# Editing a nanobody against zebrafish WDR83

The starting design was a nanobody (VHH) that rested all three of its binding loops, the CDRs, against WD repeat domain-containing protein 83 (WDR83) of Danio rerio.

Target sequence: MAFPQPRPQAPQLPQHLWRTVDCQQGAVRAVRFNADGNYLLTCGSDKSLKLWSVSRGTLLKTYSGHGYEVLDADGSYDNSQLCSCSSDKTVILWDVASGQVTRKLRGHAGKVNCVQFNEEATVMLSGSIDGTVRCWDTRSRRMEPIQILDESQDGISSLKVSEHELLTGSVDGRVRRYDLRMGQLQVDYIGSPITCVCFSRDGQCTLSSSLDSTVRLLDKSTGEMLGEYSGHVNKGYKLDCCLTDKDTHVLSCSEDGHVYYWDLVEGSLTLKLPVGKAVVQSLSFHPTEPRLLTSMEGRVQVWGAEPEDAAENES

Starting nanobody: QVQLVETGGGLVQPGGSLRLSCTASGFNFETYWMSWVRQAPGKGLEWLSGISAGGYYTYYADSVKGRFTISRDNAKNTLYLQMNSLQPDDTAVYFCARLPDEYLLPYGSFDYWGQGTQVTVSS

Backbone model:
């Protein structure tokens, strides 16, 4: 009988618009899920960081303290702290509940493009156009970085932390992977300015996007290129890329107003999601569910794998 | 207080070469992407070339690709444009310009630019 039979398990891809969030922050430079995926952060060109409920689409809190555009943000695993970075050359550590600035960290010589907590939220890592990655102790009253990584010969565009590893992407065309316990560094030469890096969910691969309009998947242990994904437009913007929650597809933002999905293994284009008619600058994939955030200009949208009722999407 | 001062212009014969310089002051030059633009007589601004803050990424308009080379010396706060195989339609005032935002590479909005230096290509 058909009823208990296995049904095809097609990959669930977030392609249905669930919600549009009107952030009122000017251009939204970055959009990020928190660690559990229940909240989202919006980084505004109006100098604000905002925290939103994903399920309700409602503003929970506004964080004001940066002197220029907010370029990236991250939430701690326990939802007690946020970090953010800005064109004002600072990194800010926030207390989520009170909205107060815990620390405003200076030292970068130029705008700070990326920021993330380590898994334990004992360290913040920031990457800047000045070519450095700086490590900041979250529990210390010290205002100086505990470590400065200056191997890059041009700006840092993206960084990600997984366990004891740090992955960085630089305008110098290199992806660098630091083993923070062993003090080892592995360098993969891509040859075009890197705009975004991330780890695969299983931790065995790295993904990078670059200004040659190409996303590349490398085997972490051997450096072998396992996949190459193109057809999108990435020529002049720091655009995000990622993998789906189950490592089935590669995603990239594009300057043509779409999010591109490629099958990880076959490399074929699976979906060209129309977001709008401007640069799609940022995306974030839910940690465990087929759910996607996009930003395009001042518009943030939440996408899901199934259609939602019209009442949940709006009026 | 941001200043950009272009030098190195002049008169050159067709097929000749010139090297333009732009000396920067009043800001941290090494953390900004920079560009060269030009304005021919009676025409609007034409973007020519850009370079990343560290100098490792360079990019060019099709009209000058292969003939012009952008470079920088961050220790001297100086931007360069080496122009080869110059033709009469390269006659223009040449400006160096600072990009406020690295993500607008080919045609970025410039927040500061110099007074320019005249290049004339004439037989």

All structures and binding outcomes here come from computation, not measurement. Residues are numbered sequentially along each chain, without an antibody numbering scheme.

In the binder's CDR1, T31 lay against target A109, G110 and D130, and W33 against V171. CDR2 gathered around target D154, hydrogen bonding to it through S52 and the backbones of G54, G55 and Y56. CDR3 stretched from target K111 and N113 to G236 and Y237. This design was the first baseline, the running best against which each candidate was compared.

## N28Q and S52H

With N28Q and S52H together, predicted binding was far weaker, and the baseline stood. Binder N28 had hydrogen bonded to the backbone of target A109, and S52 to D154. The candidate could not be placed reliably, so its contacts were unknown. A histidine ring may crowd the space around D154, but neither edit was tested alone.

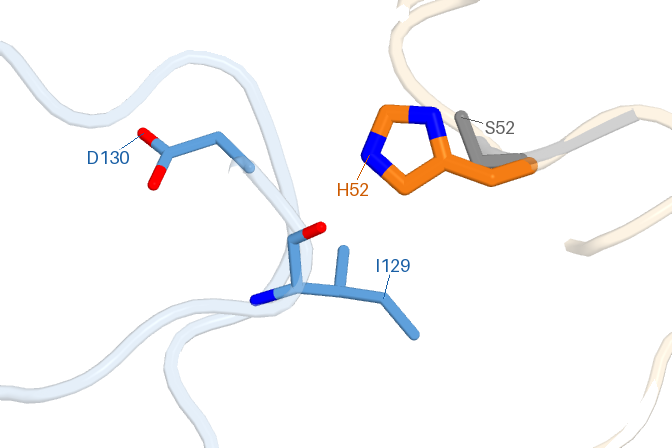
S52H near target I129 and D130, with the old binder overlaid on the new pose, the old side chain gray, the new one orange and target residues blue. Throughout, dashed lines are the polar contacts of just the one model drawn; only those that persist from model to model count as bonds in the text.

## T31Y and Y57M

Pairing T31Y with Y57M was predicted to destabilize the complex greatly, and both edits were dropped. One put a large ring where a compact threonine had met target A109, G110 and D130. The other removed a ring from target P193 and L211. No dependable binding arrangement emerged, and either change could have been responsible.

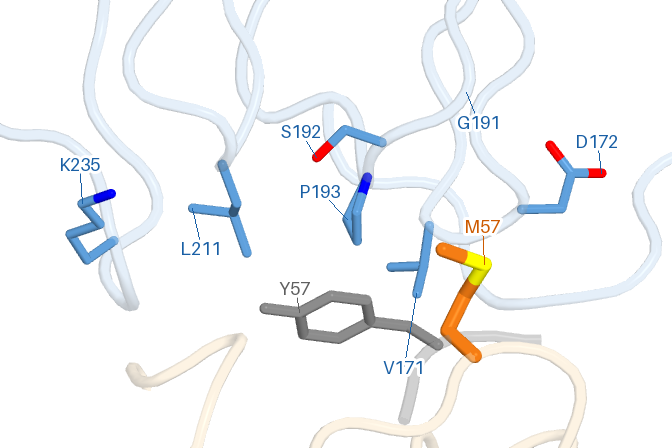
Y57M with target residues including V171, P193 and L211.

## N28T and L104Y

The candidate carrying N28T and L104Y was expected to enhance affinity and became the baseline. Binder T28 only grazed target A109, giving up the asparagine's hydrogen bond. Y104 kept the backbone hydrogen bond to target G236 but lost leucine's contact with Y237, while neighboring binder Y103 gained a hydrogen bond to the backbone of target I194. CDR3 may have settled more favorably, although the gain cannot be assigned to either edit.

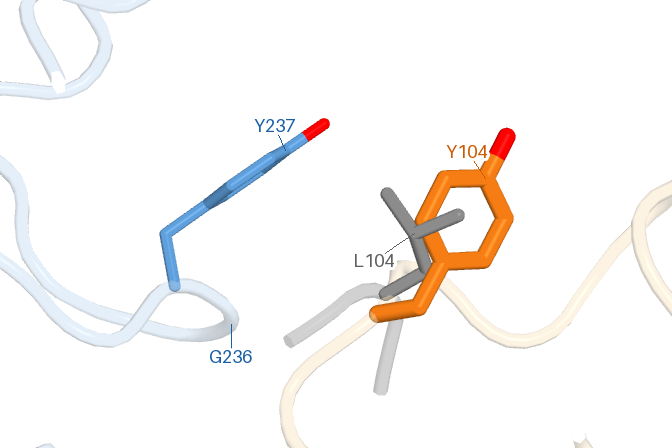
L104Y beside target G236 and Y237.

## E102L

Predicted binding was weaker with E102L, so glutamate stayed. Binder E102 had formed a salt bridge with target K111, hydrogen bonded to N113 and leaned against I129. Leucine made only a backbone hydrogen bond with target K238. A hydrocarbon side chain cannot replace a carboxylate's polar interactions, and new hydrogen bonds elsewhere apparently did not compensate.

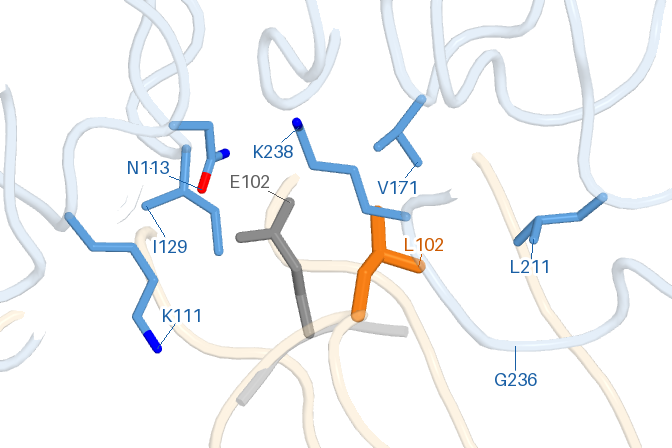
E102L with target residues including K111, N113, I129 and K238.

## G54Y

G54Y was expected to reduce affinity sharply and was set aside. The tyrosine preserved glycine's backbone hydrogen bond to target D154 and even added one to the backbone of D130. However, binder T31, W33 and A53 lost their respective contacts with target A109, V171 and I129. Making room for the ring probably displaced its neighbors, showing how a residue can gain contacts at the expense of the whole interface.

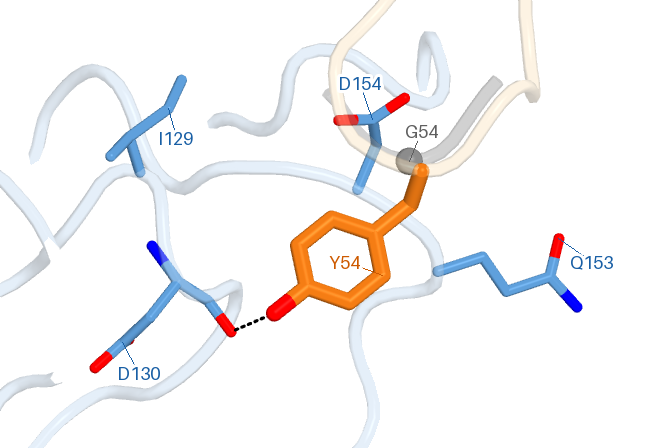
G54Y among target I129, D130, Q153 and D154.

## Y103W

Y103W was predicted to stabilize the complex and was carried forward. Binder Y103 had nestled among target S157, V171, L211, Y237 and K238. Tryptophan retained these partners and reached T195. The hydrogen bond to target I194 disappeared, while backbone hydrogen bonds formed from binder W103 to target K238 and from binder P100 to target K111. The broader indole ring likely filled this partly hydrophobic site more completely.

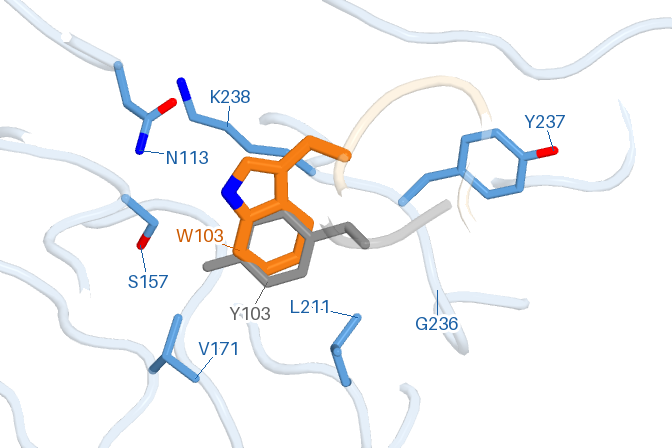
Y103W with target residues including S157, V171, L211, Y237 and K238.

## Y57K

Y57K made predicted binding much weaker, leaving the baseline unchanged. Binder Y57 had covered target P193 and L211, whereas lysine reached only P193. Binder W103 also lost its backbone bond to target K238. Proline and leucine present a nonpolar surface that probably suits a flat ring better than a flexible, charged chain.

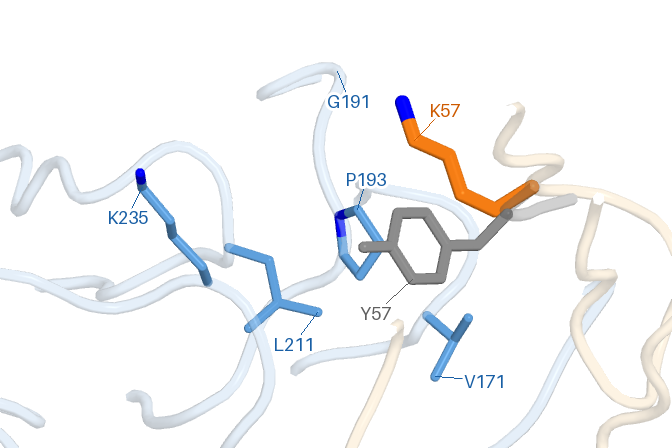
Y57K with target residues including P193, L211 and K235.

## A53R and Y56N

Together, A53R and Y56N were expected to reduce affinity severely, and neither was kept. Binder A53 had touched target I129, while Y56 had lain along Q153, D154 and D172 and hydrogen bonded to Q153. The candidate's placement was too uncertain to interpret. Crowding by arginine and loss of the tyrosine's broad surface are both plausible causes.

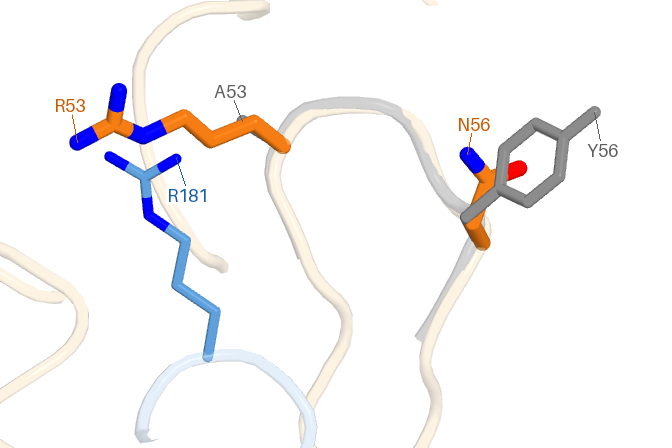
A53R and Y56N with target R181, the old binder overlaid on the new pose.

## S52I

On its own, S52I was predicted to destabilize the complex greatly, so serine remained. Isoleucine has no hydroxyl to offer target D154, and the nanobody no longer adopted a well-defined position. A branched, nonpolar group may both crowd the loop and deprive the aspartate of a partner.

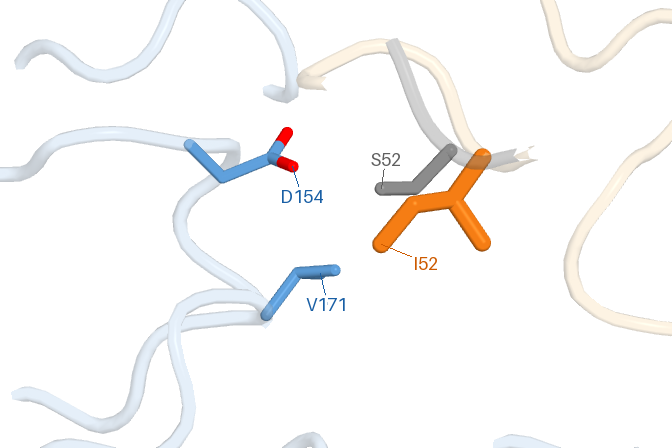
S52I beside target D154 and V171.

## S52R and A53T

Predicted binding was far weaker for S52R with A53T, and the pair was discarded. No trustworthy structure showed what replaced the old contacts with target D154 and I129. Although arginine can pair with aspartate, every candidate with a larger residue at binder position 52 had fared badly. That suggests size mattered more than charge here, though A53T may have contributed.

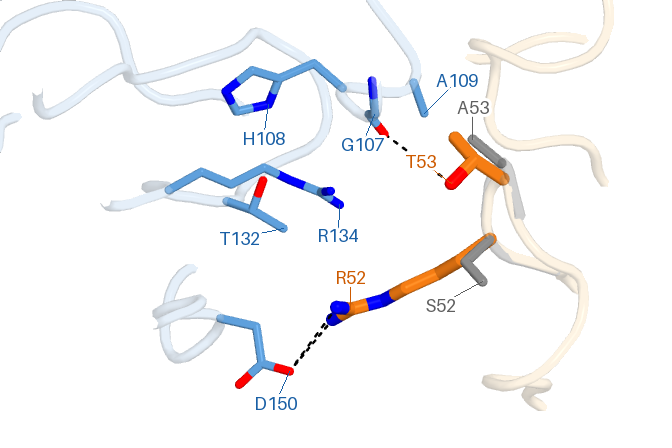
S52R and A53T with target residues including H108, A109, R134 and D150, the old binder overlaid on the new pose.

## E30R and A53S

E30R with A53S was expected to enhance affinity slightly, and both edits entered the baseline. Binder S53 kept alanine's contact with target I129 and added a hydrogen bond to D154. R30 brushed target A109 and D130, where E30 had made no consistent contact, and binder Y107 came to rest on target Y237. The added hydroxyl or a more suitable charge near D130 could explain the small gain.

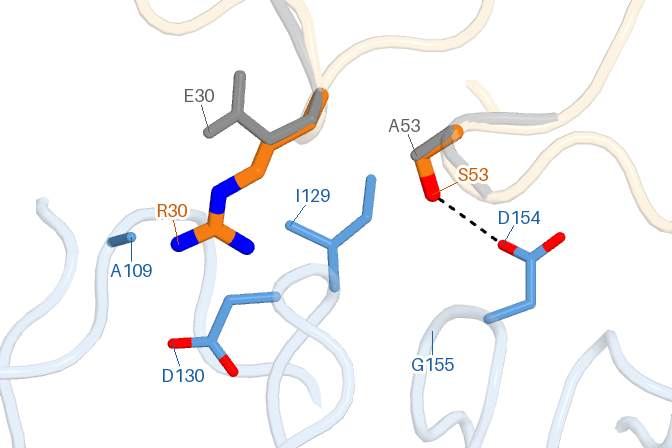
E30R and A53S with target A109, I129, D130, D154 and G155.

## Y104W

With Y104W, predicted binding was slightly weaker, and tyrosine was retained. In this baseline, binder Y104 lay against target R29, L71 and Q281. Tryptophan exchanged L71 for K238, while binder W103 lost its backbone bond to K238 and binder Y107 left target Y237. The larger ring seemed to fit at a small cost to the rest of CDR3.

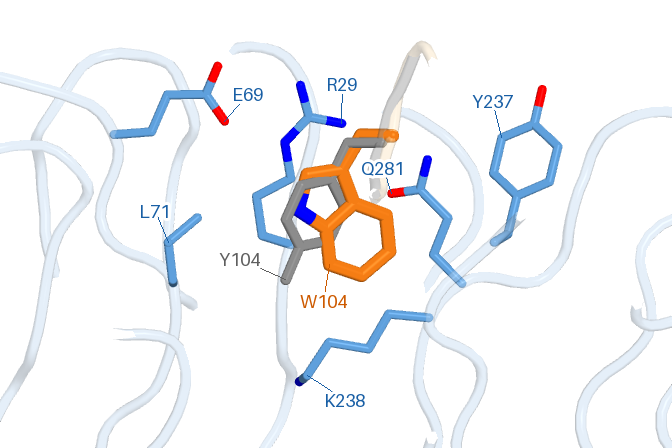
Y104W with target residues including R29, L71, K238 and Q281.

## E102D

E102D was expected to reduce affinity and was not adopted. Aspartate preserved the salt bridge to target K111 and touched I129. Nearby, however, binder D101 lost its salt bridge to target R29, and W103 traded target S157 for L71 and N113. The shorter side chain may have tugged the loop to reach K111, suggesting that length mattered as well as charge.

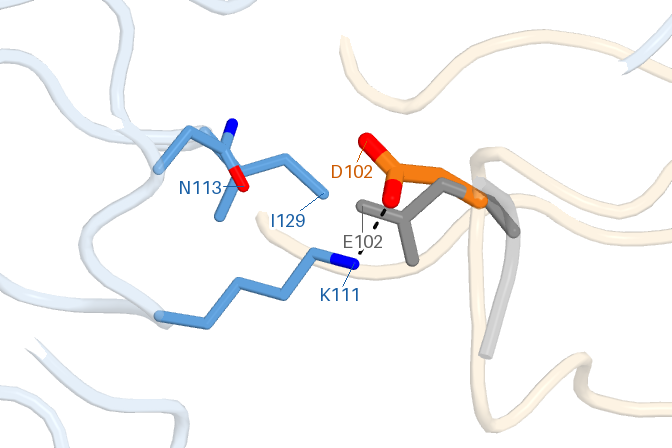
E102D beside target K111, N113 and I129.

## W103L

W103L was predicted to destabilize the complex severely and was rejected. Leucine met target K111 and I129 instead of the broad site around V171, L211 and Y237. The nanobody shifted, binder E102 switched its salt bridge from target K111 to R29, and D101 lost its own with R29. The large aromatic side chain had probably anchored CDR3.

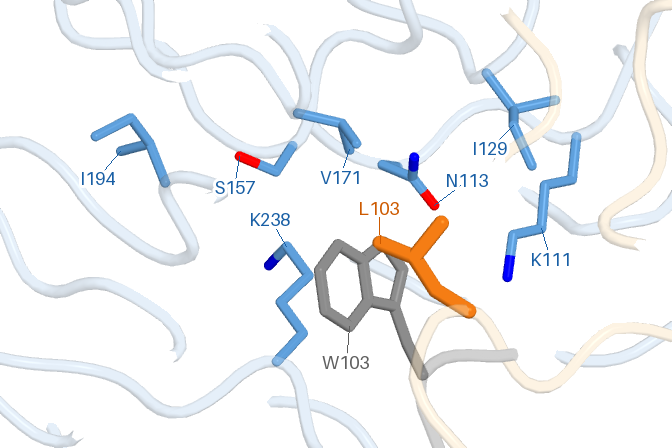
W103L with target residues including K111, I129, S157, V171 and K238.

## The combined design: N28T, E30R, A53S, Y103W and L104Y

The best design overall carried these five edits, and its predicted binding was far stronger than that of the start, with a confidently modelled interface.

Final nanobody: QVQLVETGGGLVQPGGSLRLSCTASGFTFRTYWMSWVRQAPGKGLEWLSGISSGGYYTYYADSVKGRFTISRDNAKNTLYLQMNSLQPDDTAVYFCARLPDEWYLPYGSFDYWGQGTQVTVSS

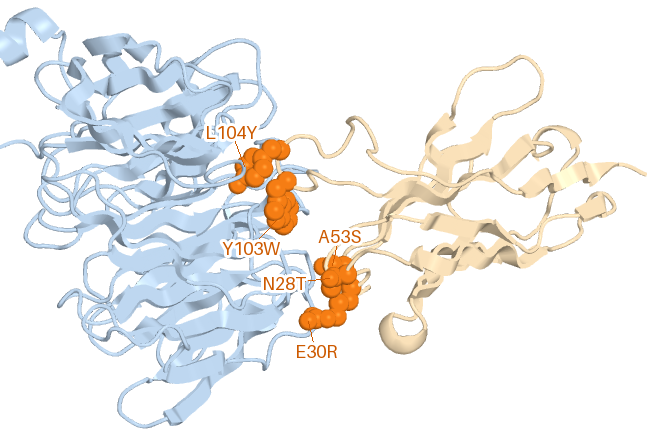
The final complex, with the target pale blue, the binder pale orange and side chains that differ from the start as orange spheres.

## What this target wants from a binder

The predictions favor a compact CDR2 that surrounds target D154 with hydrogen bonds, using serine at binder position 52, glycine at 54 and a small residue such as serine at 53. Tyrosines complete this patch, Y56 along target Q153 and D172, and Y57 over P193 and L211. In CDR1, T31 and W33 supply supporting contacts, though their individual importance was not tested.

In CDR3, the predictions favor tryptophan at 103 against target V171, L211 and Y237, glutamate at 102 to reach target K111, and tyrosine narrowly over tryptophan at 104. They disfavor bulk at 52 or 54, lysine at 57, a shorter or nonpolar side chain at 102, and loss of the aromatic ring at 103.